# A nanobody against the divalent-cation tolerance protein CutA

This site on CutA from Alphaproteobacteria posed a mixed chemical problem. A glutamate-rich loop ran between the end of a helix and strands bearing aromatic and acidic side chains, so a binder had to satisfy charges and backbone polar groups while also covering ring surfaces.

Target sequence: MKPVLIYITTASEAEAKEIALSLLNARLIAAANIIPGAISLYRWCGEIEEASECVLVAKTRGELADAAVKQAEKMHSYECPGILVLPVSSGSETYFDWIAAETGDLK

Starting nanobody (VHH): QVQLVESGGGLVRTGGSLRLSCAASGSSLRHTAMKWYRQAPGLQREWIATIRLRSPNFYASSVEGRFTGSRENEETVYLYLNNLEPEDTAVYYCEVTDRPTGESYWGQGTQVTVSS

Predicted structure:
Amino acid sequence: MKPVLIYITTASEAEAKEIALSLLNARLIAAANIIPGAISLYRWCGEIEEASECVLVAKTRGELADAAVKQAEKMHSYECPGILVLPVSSGSETYFDWIAAETGDLK
Amino acid sequence: QVQLVESGGGLVRTGGSLRLSCAASGSSLRHTAMKWYRQAPGLQREWIATIRLRSPNFYASSVEGRFTGSRENEETVYLYLNNLEPEDTAVYYCEVTDRPTGESYWGQGTQVTVSS
């Protein structure tokens, strides 16, 4: 099993929570961290804009990443949401086993 | 600040069609998807569609293939309801989230009633 992180920026903590809970309930992710207070600077239509955003970091197995990204995008308030999959090169083996146990179909 | 007004609801027979519209105003709408929800009597509000300006749309499985959204500008989104069934009877709402503030804005809703 190869774990990934899914990095998502949202307009609010409430949106981040809503997305995280949907993904958890569907067993598409094992855990999520919600980090409020991001100051975002980004280009849009030729200008640099600023927003106050929330960062959602989800943890799951690689084969579930596409489904988790699709679900997050469906729920997202943005026209072009920042949703990125980051591969995990290494980590705690016990934690990897836990991610596998808490995601996907129940046996 | 965003203001939304839905319209186009009505009474139709099973198999009929309606076009809903949502008129919105606000300075940040170009960044924001416009979403459709519905609420049947005694049930919780259900997401049914996410309509984007320049990106692909998404639909709930309960309506996919029957409902189609379109959006050609920041202010107006349409939802075409086809092959309506009695289970589609609900108040239909549109929603946007203002990106700079993170606040969600909702319209008053438009009633759709599908008779047998």

All structures were predicted, and every effect on binding was judged from those models rather than measured. Numbering runs sequentially along each chain, with no antibody scheme, and residues belong to the binder unless marked as the target's. Each variant was built on, and compared with, the best design so far, called the reference.

## CDR1 and CDR2 along the target loop

When threonine 32 to proline was introduced into the starting design, predicted binding was essentially unchanged. In CDR1, Thr32 had only grazed target Ser77, Tyr78 and Glu79, and proline grazed just Ser77. Neighbouring His31 lost its hydrogen bonds, while Lys35 and Tyr37 gained contacts with target Glu18, perhaps in compensation. The mutation was not kept.

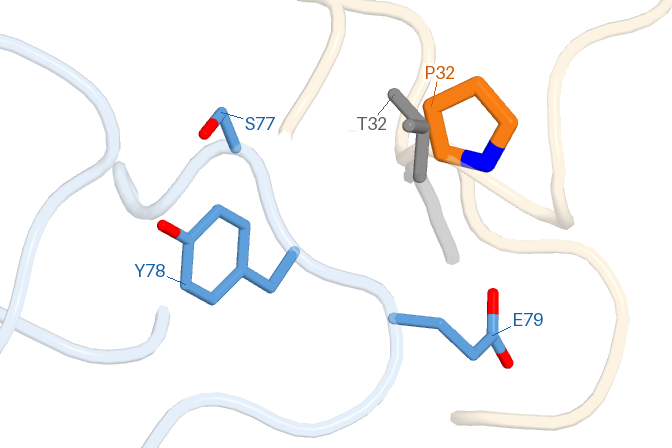
Threonine 32 to proline beside target Ser77, Tyr78 and Glu79, with the old side chain gray, the new one orange and target residues blue. Each close-up shows one of several predicted models, with close polar atoms joined by dashes; the discussion ignores those that don't recur across predictions.

Serine 55 to asparagine gave a better predicted binder. In CDR2, Ser55 had hydrogen-bonded to target Glu79 through both its backbone and its side chain. Asparagine preserved those bonds and also reached the glutamate's backbone, probably because its amide extends further than a hydroxyl. This variant became the reference.

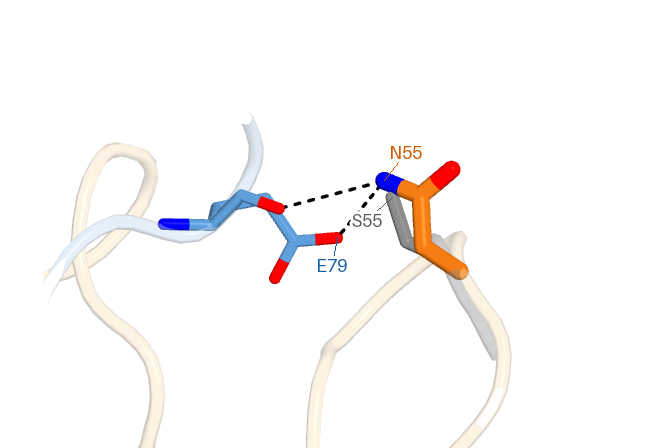
Serine 55 to asparagine beside target Glu79.

Threonine 32 to glycine neither helped nor hurt modelled binding. Glycine still brushed target Ser77 and Glu79, although His31 lost its hydrogen bond to target Trp44. The threonine side chain apparently contributed little, but it stayed in the reference.

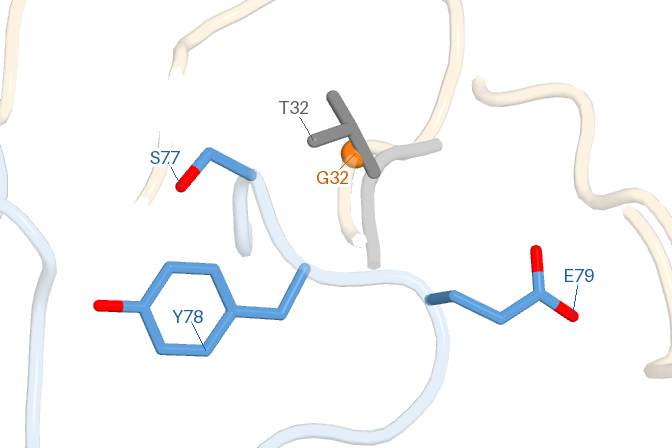
Threonine 32 to glycine near target Ser77, Tyr78 and Glu79.

## CDR2 at the end of the target helix

With arginine 52 to asparagine, predicted binding was greatly weakened. Arg52 had formed a salt bridge with target Glu73, lain against target Glu79 and hydrogen-bonded to that residue's backbone. The variant could not be placed confidently on the target, suggesting that a short, neutral amide lacked the reach or charge to span helix and loop.

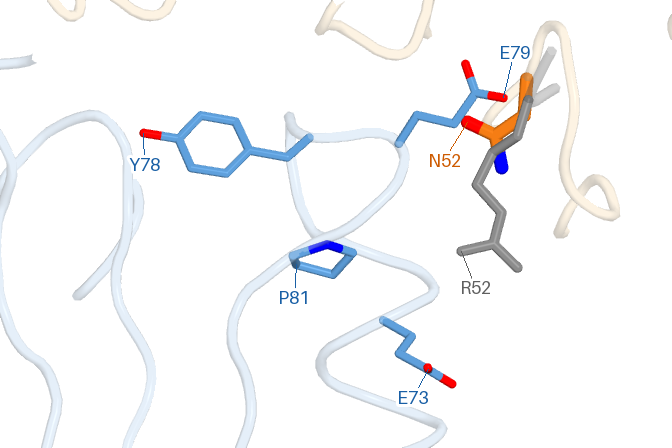
Arginine 52 to asparagine among target Glu73, Tyr78, Glu79 and Pro81.

Phenylalanine 58 to leucine made a worse binder in the models. Leucine rested against target Glu73 and Lys74 just as the ring had, but Arg52 lost its hydrogen bond to the backbone of target Glu79. The cost may therefore have been indirect.

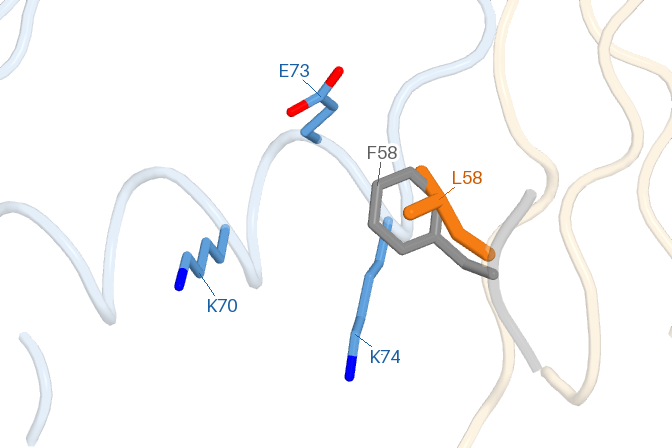
Phenylalanine 58 to leucine beside target Lys70, Glu73 and Lys74.

Phenylalanine 58 to isoleucine hurt predicted binding severely. No reliable complex emerged to compare with the ring's packing on target Glu73 and Lys74. Branching close to the backbone may have fitted poorly here, though no contacts were available to confirm it.

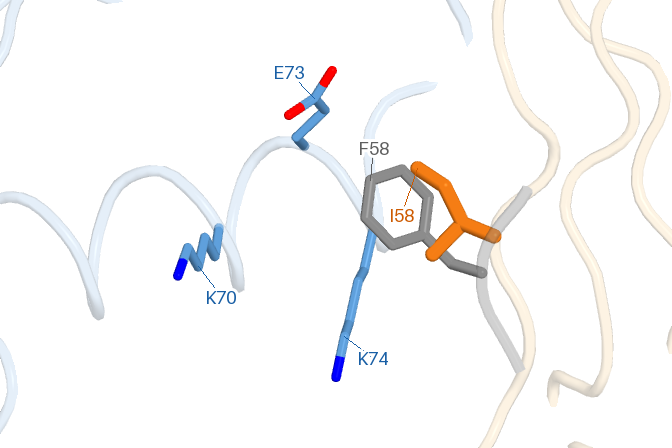
Phenylalanine 58 to isoleucine beside target Lys70, Glu73 and Lys74.

## The loop-facing surface of the CDRs

When alanine 33 to histidine and arginine 54 to glycine were introduced together, predicted binding fell sharply. His33 retained alanine's backbone hydrogen bond with target Ser77, pressed against target Ser77 through Glu79, and bonded to the backbone of target Tyr78. Gly54, however, lost the backbone bond to target Glu79, and the Arg52 salt bridge disappeared. Crowding at 33 or a looser CDR2 could each have been responsible.

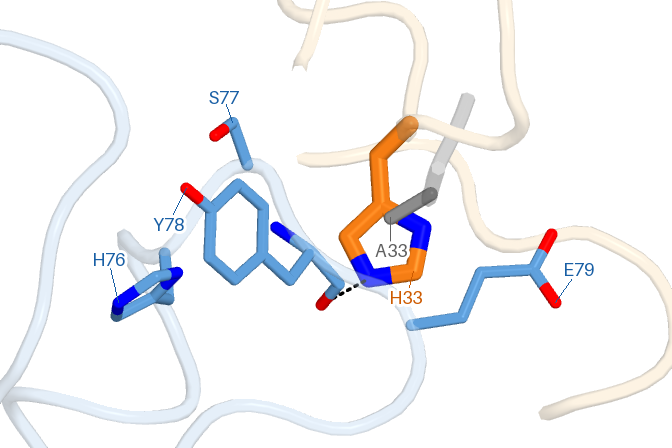
Alanine 33 to histidine against target His76, Ser77, Tyr78 and Glu79.

Asparagine 55 to lysine with threonine 97 to isoleucine yielded a far worse predicted binder. Of asparagine's bonds to target Glu79, lysine kept only the one to the backbone, despite its complementary charge. Arg52 and Arg54 also lost hydrogen bonds to that glutamate. In CDR3, Ile97 maintained threonine's packing on target Ser77 and extended it to target Ala11.

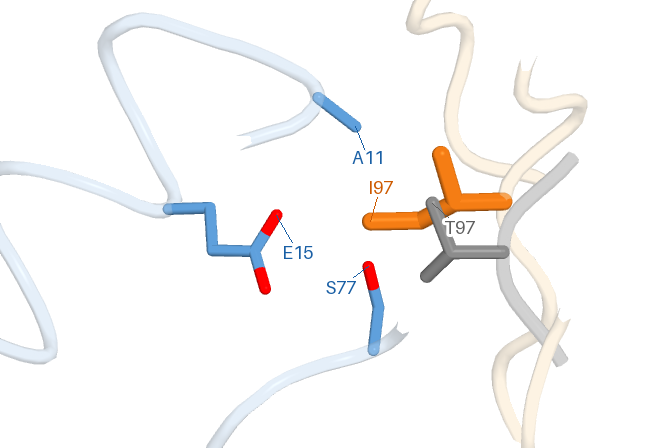
Threonine 97 to isoleucine near target Ala11, Glu15 and Ser77.

Threonine 97 to isoleucine alone had no clear effect on computed binding and was not retained. Isoleucine again touched target Ala11 and Ser77, and Pro100 gained a backbone hydrogen bond with target Ser52. This tolerance pointed to Lys55, alone or in combination, as the likely cause of the preceding loss.

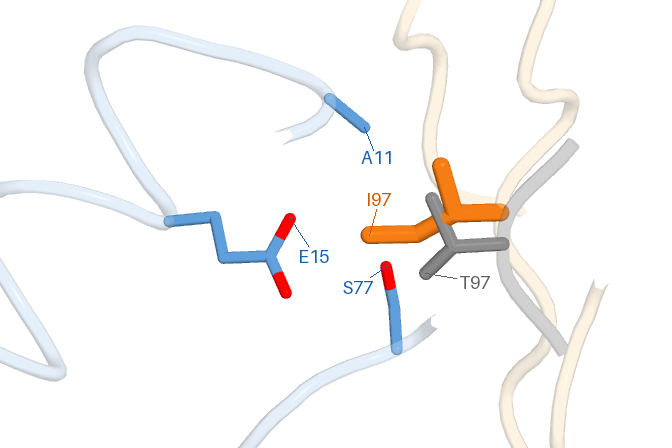
Threonine 97 to isoleucine, as a single mutation, near target Ala11, Glu15 and Ser77.

With arginine 54 to phenylalanine and asparagine 55 to glutamate, modelled binding was weakened. Phe54 preserved the backbone hydrogen bond to target Glu79, whereas Glu55 gave up all of asparagine's contacts, and the Arg52 salt bridge was lost. Repulsion between the glutamates was a plausible cause, but neither mutation was tested separately.

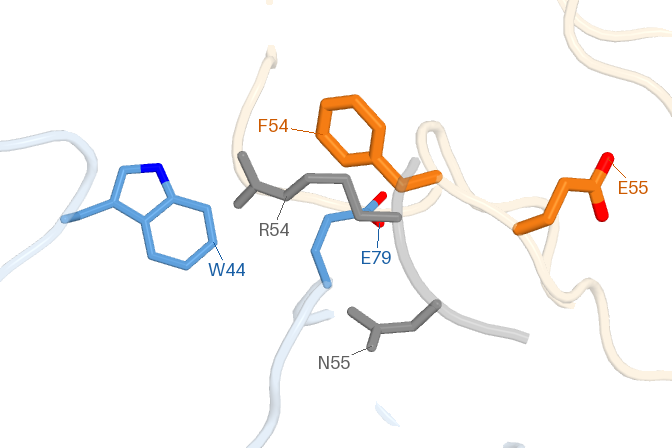
Arginine 54 to phenylalanine and asparagine 55 to glutamate near target Trp44 and Glu79.

Arginine 52 to alanine produced a much poorer predicted binder. As with asparagine, the models found no dependable binding position. A methyl group could not replace arginine's links to target Glu73 and Glu79, reinforcing the inference that this position needed a long hydrogen-bond donor.

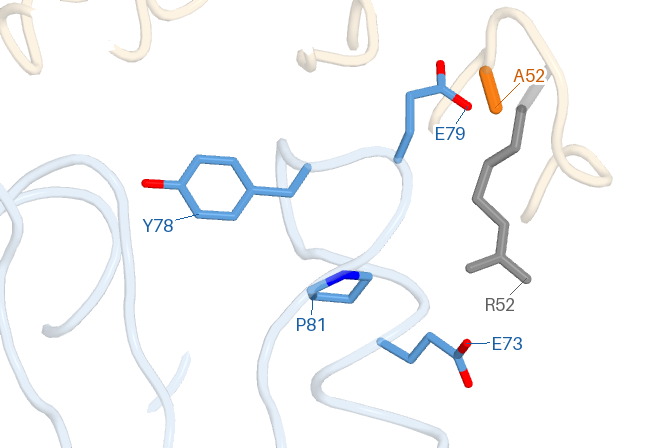
Arginine 52 to alanine among target Glu73, Tyr78, Glu79 and Pro81.

## The target strands and the helix face

Histidine 31 to serine neither improved nor impaired predicted binding. Serine gave up hydrogen bonds to target Trp44 and Glu49, but still packed on the tryptophan and paired its backbone with that of target Glu79. The imidazole's polar contacts thus seemed dispensable, although the reference kept histidine.

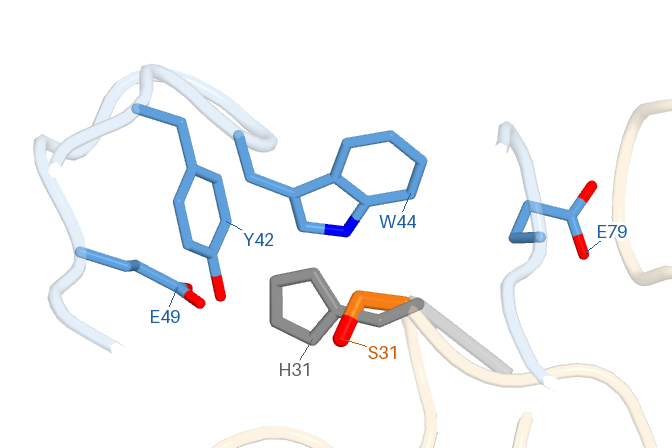
Histidine 31 to serine near target Tyr42, Trp44, Glu49 and Glu79.

When phenylalanine 58 to glutamate was combined with arginine 99 to tyrosine, predicted binding dropped steeply. Glu58 touched target Lys74 but no longer target Glu73, which also lost its salt bridge with Arg52. In CDR3, Tyr99 kept arginine's packing on target Tyr42 and Tyr78 and added target Ala51, but forfeited the salt bridge with target Glu53. Both mutations made the binder more negative against an acidic site, and either may have contributed.

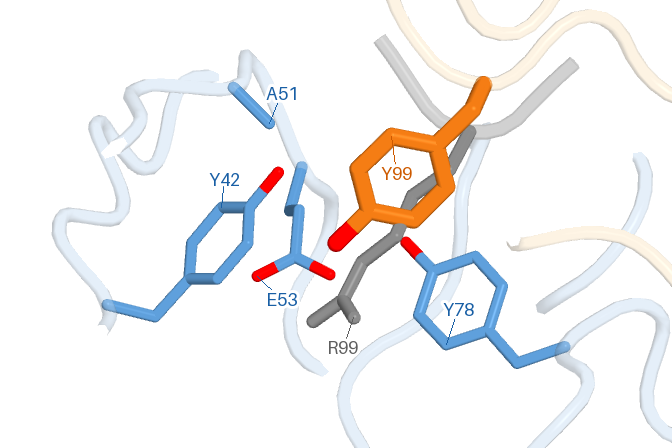
Arginine 99 to tyrosine among target Tyr42, Ala51, Glu53 and Tyr78.

Phenylalanine 58 to aspartate gave a worse computed binder. Aspartate likewise packed only on target Lys74. Arg52 lost its salt bridge and its bond to the backbone of target Glu79, bonding to the backbone of target Glu73 instead. A carboxylate here may have been repelled by that glutamate or have disturbed the arginine.

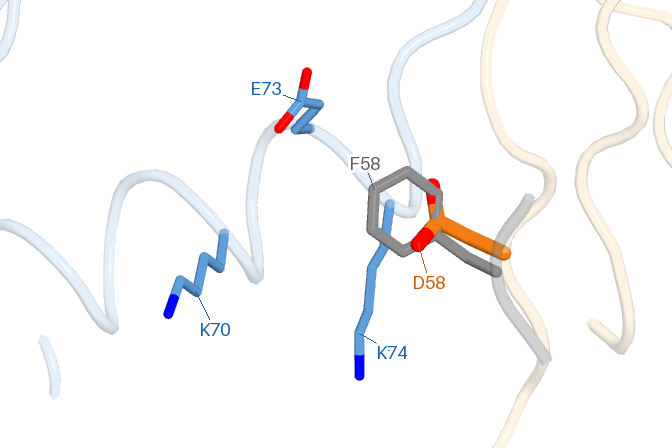
Phenylalanine 58 to aspartate beside target Lys70, Glu73 and Lys74.

## CDR1 and CDR3 around target Ser77

Threonine 32 to serine together with threonine 97 to valine helped predicted binding. Where Thr32 had barely met the loop, Ser32 hydrogen-bonded to the backbone of target Ser77. Val97 packed on that same serine as threonine had, with a methyl replacing the hydroxyl, and His31 lost its bond to target Trp44. The new hydrogen bond and the less polar packing were both plausible contributors, but neither was isolated. Both mutations entered the reference.

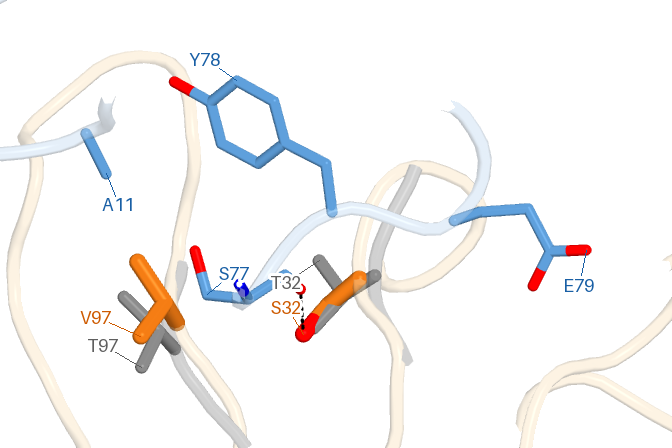
Threonine 32 to serine and threonine 97 to valine around target Ala11, Ser77, Tyr78 and Glu79.

When arginine 30 to tyrosine and proline 100 to leucine were introduced, modelled binding stayed about the same. Tyr30 still lay against target Trp44 but lacked arginine's salt bridge with target Glu49. Leu100 lost proline's backbone bond with target Ser52 and only skimmed the strands, and Ser32 lost its bond to target Ser77. The contacts did not explain why these losses were tolerated, and the pair was not kept.

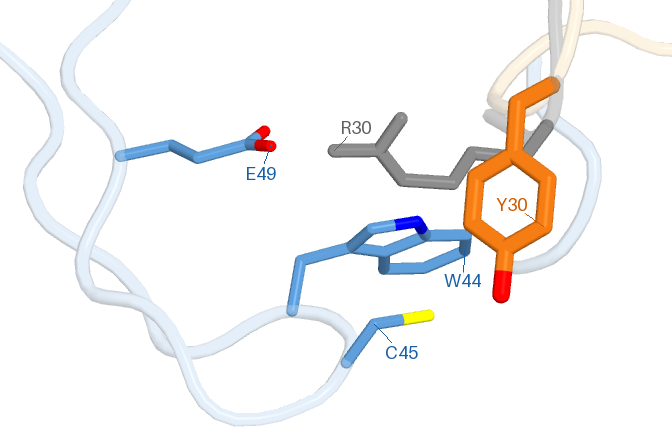
Arginine 30 to tyrosine beside target Trp44, Cys45 and Glu49.

## The helix contact and the base of CDR1

Phenylalanine 58 to glycine gave a better binder by prediction. The ring's packing on target Glu73 and Lys74 shrank to a glancing touch on the lysine, and Arg52 lost its salt bridge. Meanwhile Lys35 gained a salt bridge with target Glu18 and packing on target Ser77, and Tyr37 hydrogen-bonded to target Glu18. Removing the side chain may have let the binder settle differently, which the other replacements, all bulkier, might not have allowed. Similar Glu18 contacts had appeared in poorer variants, so they could not explain the gain alone. This variant became the reference.

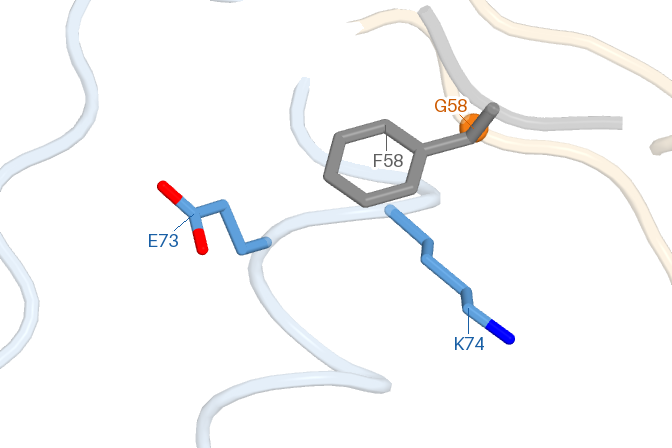
Phenylalanine 58 to glycine beside target Glu73 and Lys74.

Methionine 34 to arginine made no appreciable difference to predicted binding. Neither side chain made lasting contact with the target, so the added charge apparently found no partner there. Arg30 lost its packing on target Trp44 and Ser32 its bond to target Ser77. Methionine was retained.

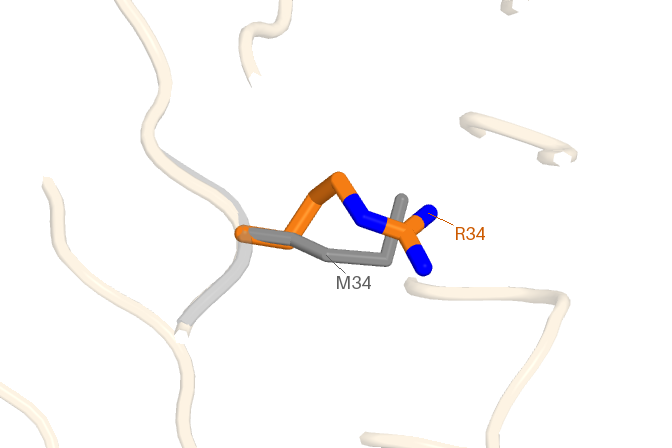
Methionine 34 to arginine, with no target residue close enough to be drawn.

## What the site asked of a binder

The best design carried serine 55 to asparagine, threonine 32 to serine, threonine 97 to valine and phenylalanine 58 to glycine. Its interface was modelled confidently, and it was predicted to bind far better than the start.

Final sequence: QVQLVESGGGLVRTGGSLRLSCAASGSSLRHSAMKWYRQAPGLQREWIATIRLRNPNGYASSVEGRFTGSRENEETVYLYLNNLEPEDTAVYYCEVVDRPTGESYWGQGTQVTVSS

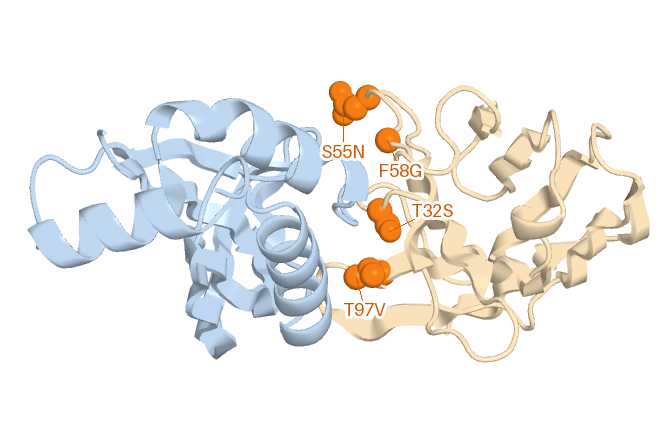
The final complex, with the target pale blue, the binder pale orange and side chains that differ from the start as orange spheres.

The predictions favored extensive hydrogen bonding to the target loop from His76 to Glu79. Arg52 appeared central, and in the final model it bonded to the backbone of target Glu73, His76, Tyr78 and Glu79 without its original salt bridge. The backbone of binder residues 53 to 55 held target Glu79, assisted by a neutral amide at 55. Around target Ser77, the favored arrangement had small residues at 32 and 33 and valine at 97, and against the helix, glycine was preferred at 58.

Further out, Arg99 joined aromatic packing to a salt bridge with target Glu53, while Lys35 and Tyr37 engaged target Glu18, though their separate contributions were not established. Positions 30, 31, 34 and 100 tolerated the substitutions tried. The predictions argued against shortening Arg52 or placing branched aliphatic or acidic side chains at 58. Less certainly, because they came in paired mutations, they also disfavored either charge at 55, histidine at 33, glycine at 54 and tyrosine at 99.